How does a binder grip a long, shallow, greasy strip bordered by charges? The target, an ESAT-6-like protein from Eubacteriales, presents leucines and aromatic rings along its helices, with arginine, glutamate and aspartate nearby. A two-helix minibinder has to cover that surface while leaving polar groups access to partners or water. All structures and binding outcomes here are predicted by computation, and none is measured.

The target sequence is: MSFIQVTAAELRNRAEELKSLNNNFNSQTEALRNTEEALKSMWEGEANTAFHNAFTRDKGQMDSFKQAIDQYINALIIIAGKYEEAETRNLASAMTRSY

The starting binder is: DDDDDDIDELIDNVIRKQQFFIQVAKSLLKALKGAKKKGKSTKQQAIIMILIMAFLRQIAKKIIEIILAIDDDDDDDDDDDDDD

This is the structural model for those sequences.
């Protein structure tokens, strides 16, 4: 309870959780695409074309969001490395005094 | 405990929105299977999908907005970004 603060290890755990969720996010959007293909194949005409175009637009944006979330995960891993470096510097400073 | 506006709170917010997105998407897929079994027309199923896809996109957009806020690690303009 008194450790409700971000550590490098906790940040890495959060990044792994985000990565697992982002993979699940992507799996859901692919399952939706498969469902859209099945629906699209069941009729023809202008309404079908409008349906496909609307879905394709939203799916494309979701693919871009997946990639942006991947970049966020990578940034969190970099931040975790900076926390580890700061902790190492603080320890090194304390040990210099105890020489 | 001291968790005012730090990175941990932003990460929790992203996680909750990802979980919500996944739950809504799974519910849509189940609803479309149920609608087909109940004899809903293909056009009715397509309309349901389009409406929920727009909602899912809005959830994902909110995630991106949180992510962009975490990109300012020092100077940031506070809450009042000039362009937005």
């Amino acid at each position: 309870m008194s450790f409700i603060q971000v550590t490098a290890a906790e940040l890495r755990n959060r990044a792994e959780e985000l990565k697992s969720l982002n993979n699940n996010f992507n799996s859901q959007t692919e399952a939706l695409r498969n469902t859209e293909e099945a629906l699209k194949s069941m009729w023809e005409g202008e309404a079908n074309t409008a349906f496909h175009n609307a879905f394709t637009r939203d799916k494309g944006q979701m693919d871009s969001f997946k990639q942006a979330i991947d970049q966020y995960i990578n940034a969190l891993i970099i931040i975790a490395g900076k926390y580890e470096e700061a902790e190492t510097r603080n320890l090194a400073s304390a040990m210099t005094r105890s020489y | 405990d001291d968790d005012d506006d730090d990175i941990d709170e932003l990460i929790d917010n992203v996680i909750r929105k990802q979980q919500f997105f996944i739950q809504v998407a799974k519910s849509l897929l189940k609803a479309l299977k149920g609608a087909k079994k109940k004899g809903k027309s293909t056009k009715q199923q397509a309309i349901i999908m389009i409406l929920i896809m727009a909602f899912l996109r809005q959830i994902a957009k909110k995630i991106i907005e949180i992510i962009l806020a975490i990109d300012d690690d020092d100077d940031d303009d506070d809450d009042d970004d000039d362009d937005d």

Mutations are always in the binder, and each variant is built on and compared with the best design so far.

Is predicted binding up, down or flat after p.Ile7Lys + p.Ala46Gln, where Ile7 grazes target Leu76 and Ala46 sits against target Trp43 and Phe51?

Down, sharply. Lys7 finds no steady partner, while Gln46 keeps both rings, adds target Leu39 and hydrogen-bonds to target Asn48. Placing polar groups beside greasy surfaces may cost more than that bond repays.

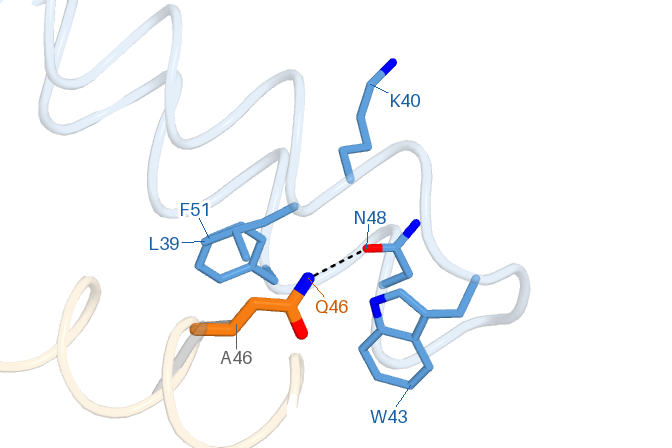
p.Ala46Gln near target Trp43, Asn48 and Phe51, with the old side chain gray, the new one orange and target residues blue. Only one of the repeated predictions is pictured each time, with dashes for its possible hydrogen bonds; some don't hold up in repeat predictions, and the text doesn't count them.

Ala46 meets those two rings, and Ile70 meets target Tyr72. Is p.Ala46Gly + p.Ile70Thr a predicted gain, a loss or neutral?

A loss. Thr70 still reaches the tyrosine, but Gly46 only brushes the tryptophan. Glycine removes a methyl group and tends to loosen helices, either of which could contribute.

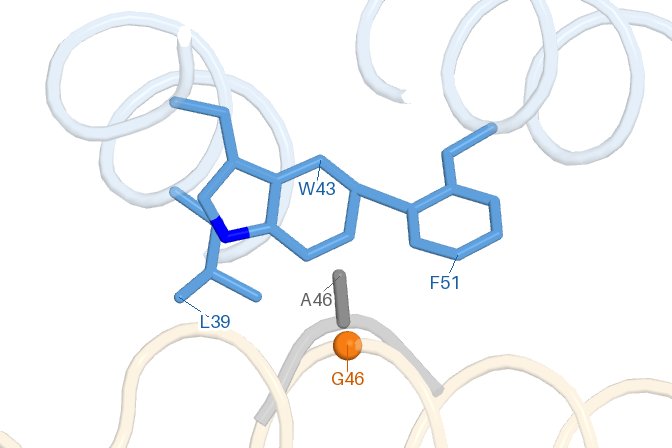
p.Ala46Gly beside target Leu39, Trp43 and Phe51.

Is modelled binding preserved, improved or reduced by p.Ile22Leu + p.Leu29Thr? Ile22 touches target Leu21, Asn24 and Gln28, and Leu29 touches target Ala31 and Leu32.

Preserved. Leu22 lies against target Asn24 and Phe25, while Thr29 makes only glancing contacts. Both positions may be tolerant, or the effects may cancel. The starting design stays.

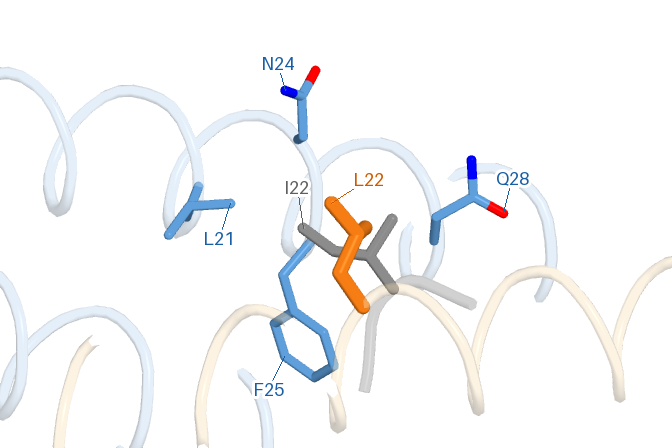
p.Ile22Leu among target Leu21, Asn24, Phe25 and Gln28.

Say we make p.Arg57Tyr + p.Ile63Thr, replacing a salt bridge to target Asp58 and a contact with target Ile69. Gain, loss or no real change?

No real change is predicted, and neither mutation is kept. Tyr57 rests against target Arg57, Asp58 and Gln61, and Thr63 meets target Phe65. The ring's packing may make up for the lost charge pair.

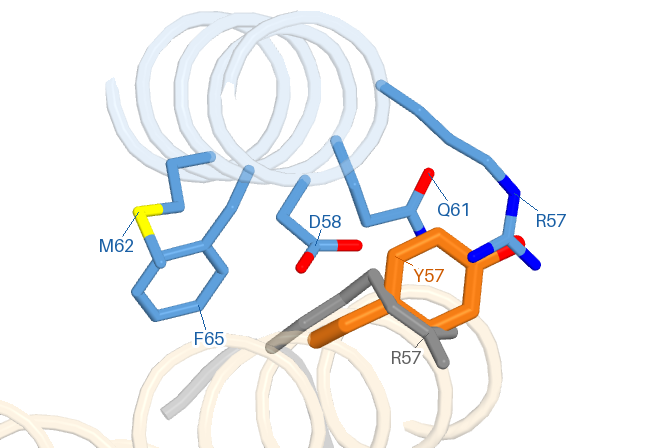
p.Arg57Tyr near target Arg57, Asp58 and Gln61.

Is p.Ile11Leu + p.Leu56Met an upgrade, given that Ile11 contacts target Arg14, Leu18 and Leu76, and Leu56 skims target Leu32 and Met62?

Yes, a predicted upgrade, and both mutations carry forward. Leu11 trades target Leu18 for Tyr72, and Met56 settles against the two residues that leucine only skimmed. Binder Asp4 and Gln18 gain hydrogen bonds to target Tyr83 and Asn22, respectively. Reshaped nonpolar side chains probably fit better, though the credit cannot be divided.

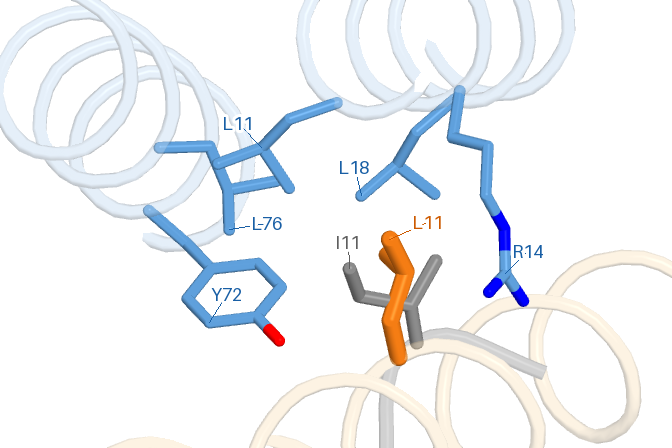
p.Ile11Leu among target Arg14, Leu18, Tyr72 and Leu76.

Leu29 covers target Ala31 and Leu32, and Thr42 meets target Leu39 and Trp43. Does p.Leu29Pro + p.Thr42Lys send predicted binding up, down or nowhere?

Down. Pro29 hardly reaches target Leu32, and Lys42 contacts target Met42 in place of its old partners. Since threonine at 29 was tolerated in an earlier pair, proline's disruption of the helix or the new charge at 42 seems likelier than lost bulk alone.

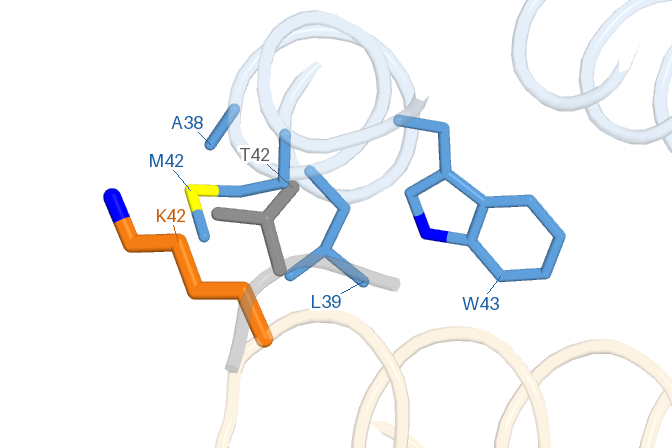
p.Thr42Lys near target Leu39, Met42 and Trp43.

How should p.Ile15Val + p.Lys26Ala be labelled, gain, loss or neutral, when Ile15 touches target Glu17 and Leu18, and Lys26 touches target Gln28?

A large predicted loss. The binder cannot be placed reliably, so there are no new contacts to interpret. Shortening both side chains may leave the first helix too little grip.

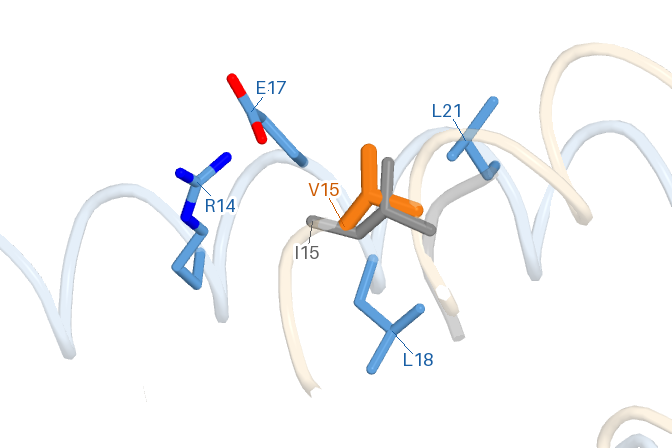
p.Ile15Val with target Arg14, Glu17, Leu18 and Leu21.

Gln18 lies against target Leu18, Leu21 and Phe65 and hydrogen-bonds to target Asn22, while Gln19 also touches that Leu21. Does p.Gln18Asn + p.Gln19Met preserve, improve or reduce modelled binding?

It greatly reduces it. The binder adopts a different pose in which neither residue holds a contact. Asparagine keeps the amide but is a carbon shorter, so reach may matter.

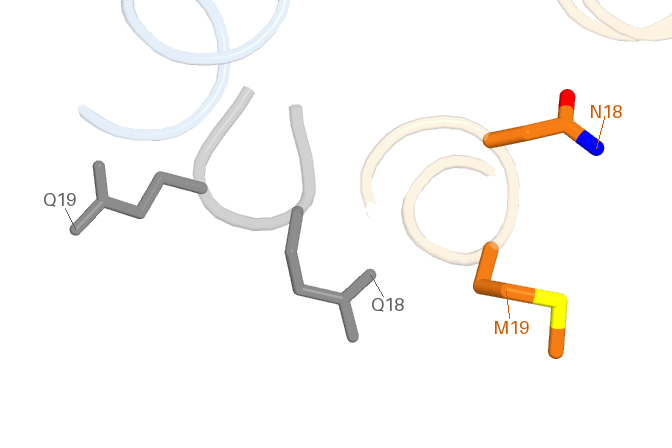
p.Gln18Asn + p.Gln19Met, with the old binder laid onto the new pose and no target residue close enough to draw.

Suppose we introduce p.Leu29Phe + p.Gln45Val, where Leu29 meets target Ala31 and Leu32, and Gln45 meets target Leu39. Gain, loss or little difference?

A heavy loss is predicted. The old partners remain and Phe29 adds target Gln28, but the pose shifts and the hydrogen bonds from binder Asp4 and Gln18 disappear. The bulky ring may push the helix out of register, and valine is also a poorer helix former.

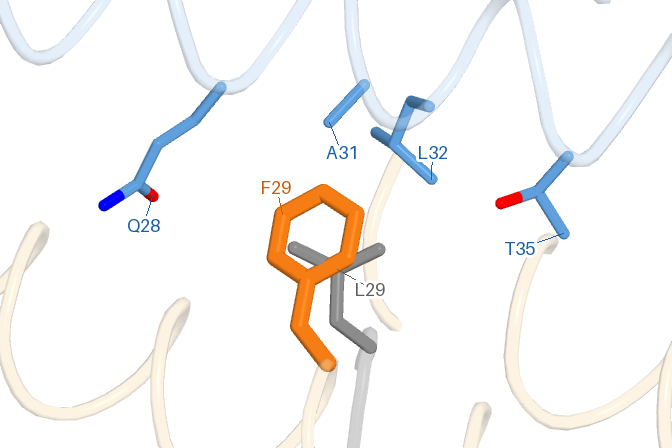
p.Leu29Phe beside target Gln28, Ala31, Leu32 and Thr35.

Would p.Asp8Gln + p.Met49Gln beat the best design so far? Asp8 forms a salt bridge with target Arg14, and Met49 spans target Thr35, Glu36, Phe51 and Phe55.

No, it is a predicted downgrade. In a shifted pose, Gln8 just grazes the arginine, while Gln49 meets target Trp43 and Phe51 and hydrogen-bonds to target Asn48. An amide probably suits this aromatic patch less well than methionine.

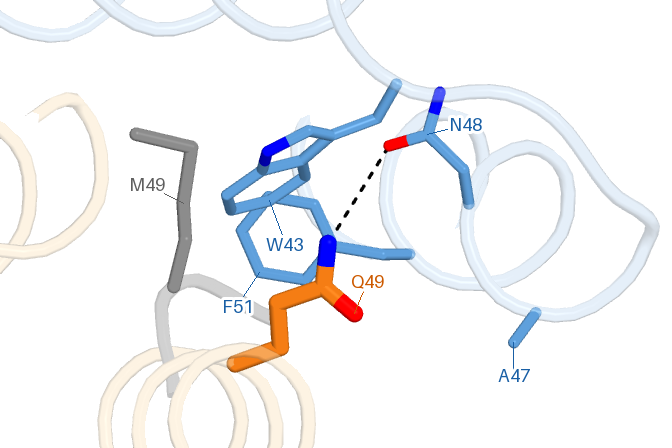
p.Met49Gln near target Trp43, Asn48 and Phe51, with the old binder laid onto the new pose.

Asp8 pairs with target Arg14, and Ile70 now has no steady target contact. Up, down or flat after p.Asp8Leu + p.Ile70Val?

Up, in the prediction, and both mutations are kept. Leu8 gives up the salt bridge and nestles against target Glu10 and Leu11, while Val70 stays out of contact. Nonpolar packing plausibly outweighs the charge pair, which also suggests that Met49 was the costlier loss in the previous variant.

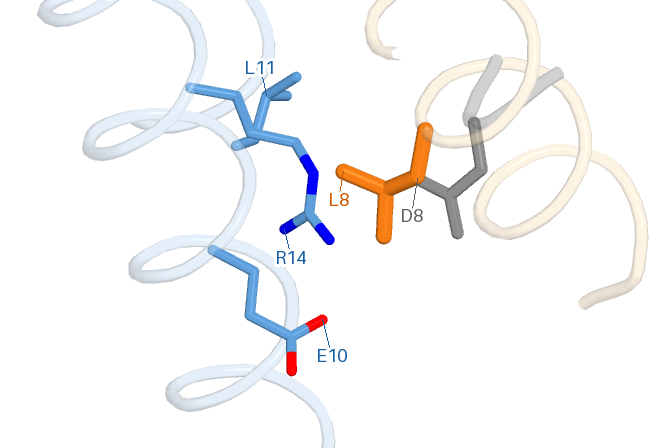
p.Asp8Leu beside target Glu10, Leu11 and Arg14.

Does p.Lys36Ile + p.Asp74Ile count as gain, loss or neutral, when neither original residue steadily touches the target?

A large predicted loss. Ile36 brushes target Thr35, Ile74 finds no partner, and binder Gln18 loses its hydrogen bond. These contacts hardly explain the size of the drop, though exposing greasy groups in place of charges may unsettle the binder.

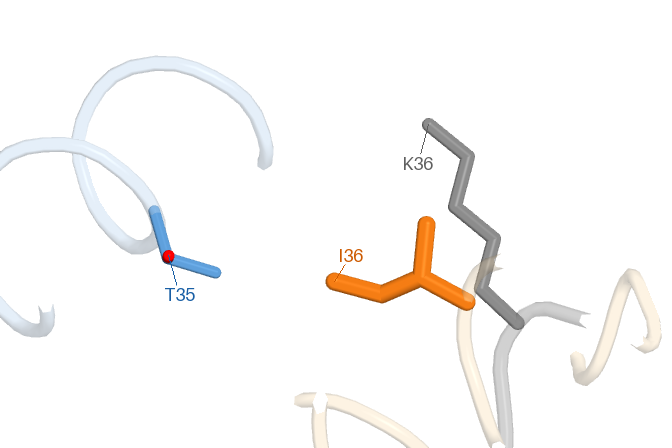
p.Lys36Ile near target Thr35.

Binder Ile7 rests on target Leu11, and binder Leu32 lightly touches target Leu32 and Thr35. Is computed binding preserved, improved or reduced with p.Ile7Leu + p.Leu32Asp?

Strongly reduced. The pose changes, putting Leu7 against target Ala68, Ile69 and Tyr72 and leaving Asp32 without a steady partner. A carboxylate is probably ill suited to this nonpolar edge.

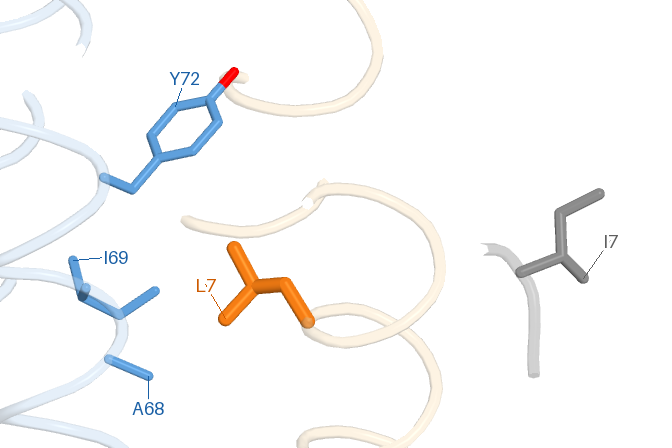
p.Ile7Leu near target Ala68, Ile69 and Tyr72, with the old binder laid onto the new pose.

Say we try p.Ala25Leu + p.Ile63Gln, with Ala25 facing target Gln28 and Ile63 facing target Phe65. Gain, loss or no real change?

A predicted loss. Leu25 adds target Phe25 and Thr29, and Gln63 keeps the ring. Polar threonine at 63 was tolerated earlier, so crowding at 25 is a reasonable suspect.

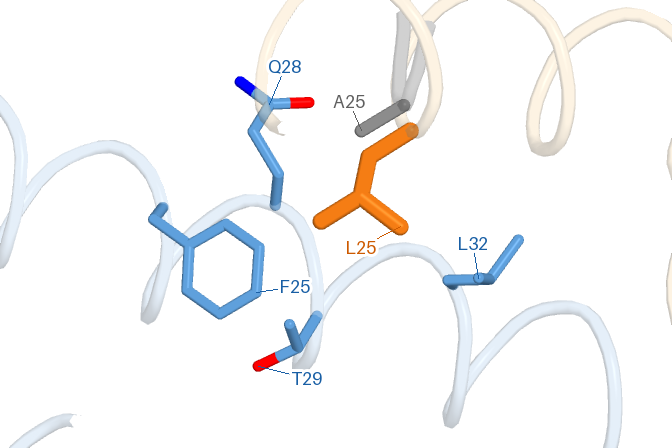
p.Ala25Leu among target Phe25, Gln28, Thr29 and Leu32.

Is p.Ala25Leu + p.Met53Leu an upgrade, where Ala25 meets target Gln28 and Met53 reaches target Phe55, Asp58 and Lys59?

No, a predicted downgrade. Leu25 contacts target Phe25, Gln28 and Met62, while Leu53 turns to target Phe51, Ala54 and Phe55. Both variants with Leu25 fall back, which fits a need for a small residue there without proving it.

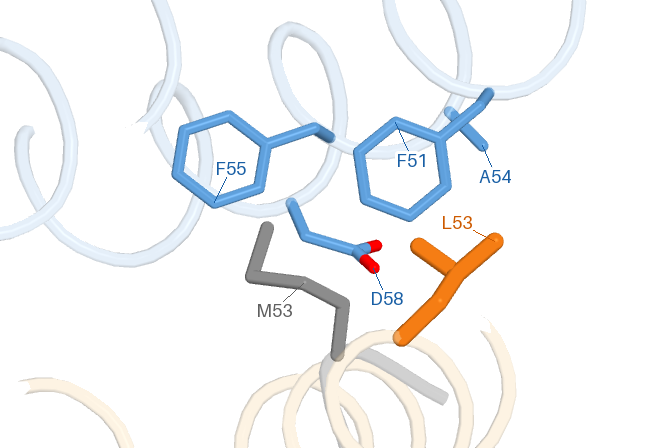
p.Met53Leu near target Phe51, Ala54, Phe55 and Asp58, with the old binder laid onto the new pose.

Which way does predicted binding go with p.Leu32Gln + p.Met53Leu? Binder Leu32 skims target Leu32 and Thr35, and Met53 lies along target Phe55, Asp58 and Lys59.

Far down. Gln32 grazes target Thr35 and Leu39, and Leu53 contacts target Leu32, Phe55 and Asp58. Both polar replacements at 32 accompany large drops, so that leucine may support the binder's own fold. Branched leucine may also fit position 53 less well than flexible methionine.

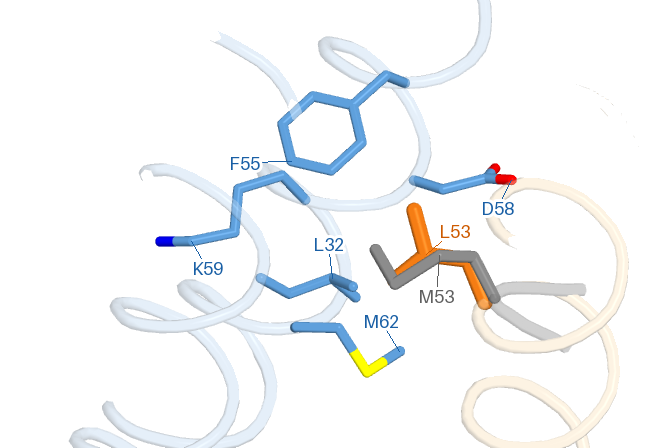
p.Met53Leu among target Leu32, Phe55, Asp58 and Lys59.

Binder Leu11 touches target Arg14, Tyr72 and Leu76, while binder Arg57 pairs with target Asp58, close to the target's own Arg57. Is p.Leu11Met + p.Arg57Gln a gain, a loss or neutral?

A large predicted loss. Met11 exchanges target Tyr72 for Leu11, and Gln57 meets target Gln61 and Met62, shedding both the salt bridge and the nearby repulsion. Tyrosine at 57 was tolerated without that bridge, so the cause may be losing all contact with target Asp58, or a poorer fit at 11.

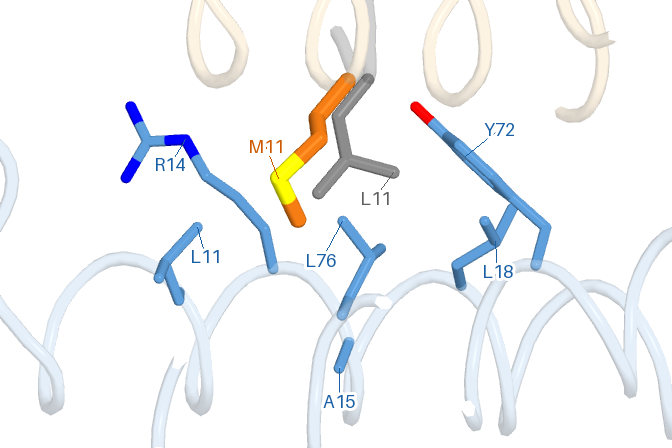
p.Leu11Met among target Leu11, Arg14, Tyr72 and Leu76.

The best design overall carries p.Asp8Leu + p.Ile11Leu + p.Leu56Met + p.Ile70Val. It is predicted to bind better than the start, with a confidently modelled interface.

Its sequence is: DDDDDDILELLDNVIRKQQFFIQVAKSLLKALKGAKKKGKSTKQQAIIMILIMAFMRQIAKKIIEIILAVDDDDDDDDDDDDDD

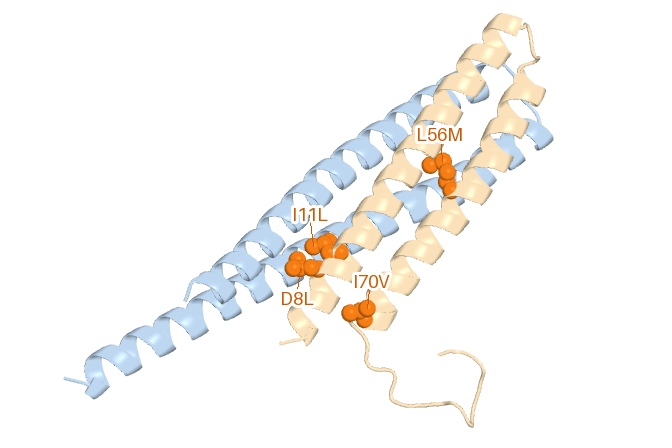
The final complex, with the target pale blue, the binder pale orange and side chains that differ from the start as orange spheres.

What, then, does this target want? Since mutations come in pairs, preferences at single positions are inferences. Along the first helix, the predictions favor nonpolar Ile7, Leu8, Leu11 and Ile15 against the patch around target Leu11, Arg14, Leu18 and Leu76. They favor a full-length Gln18 reaching target Asn22, and retain Phe21 against target Phe25, Met62 and Phe65. Position 25 appears best kept small and position 32 nonpolar.

Along the second helix, they favor little Ala46 against target Trp43 and Phe51, and flexible methionines at 49, 53 and 56 across target Phe51, Phe55, Leu32 and Met62. Position 57 seems to need a large side chain that reaches target Asp58.

The predictions weigh against proline or glycine within these helices, extra bulk at 25 or 29, shortened side chains along the first helix's contact face, polar groups in the greasy patches, and isoleucines in place of outlying charges.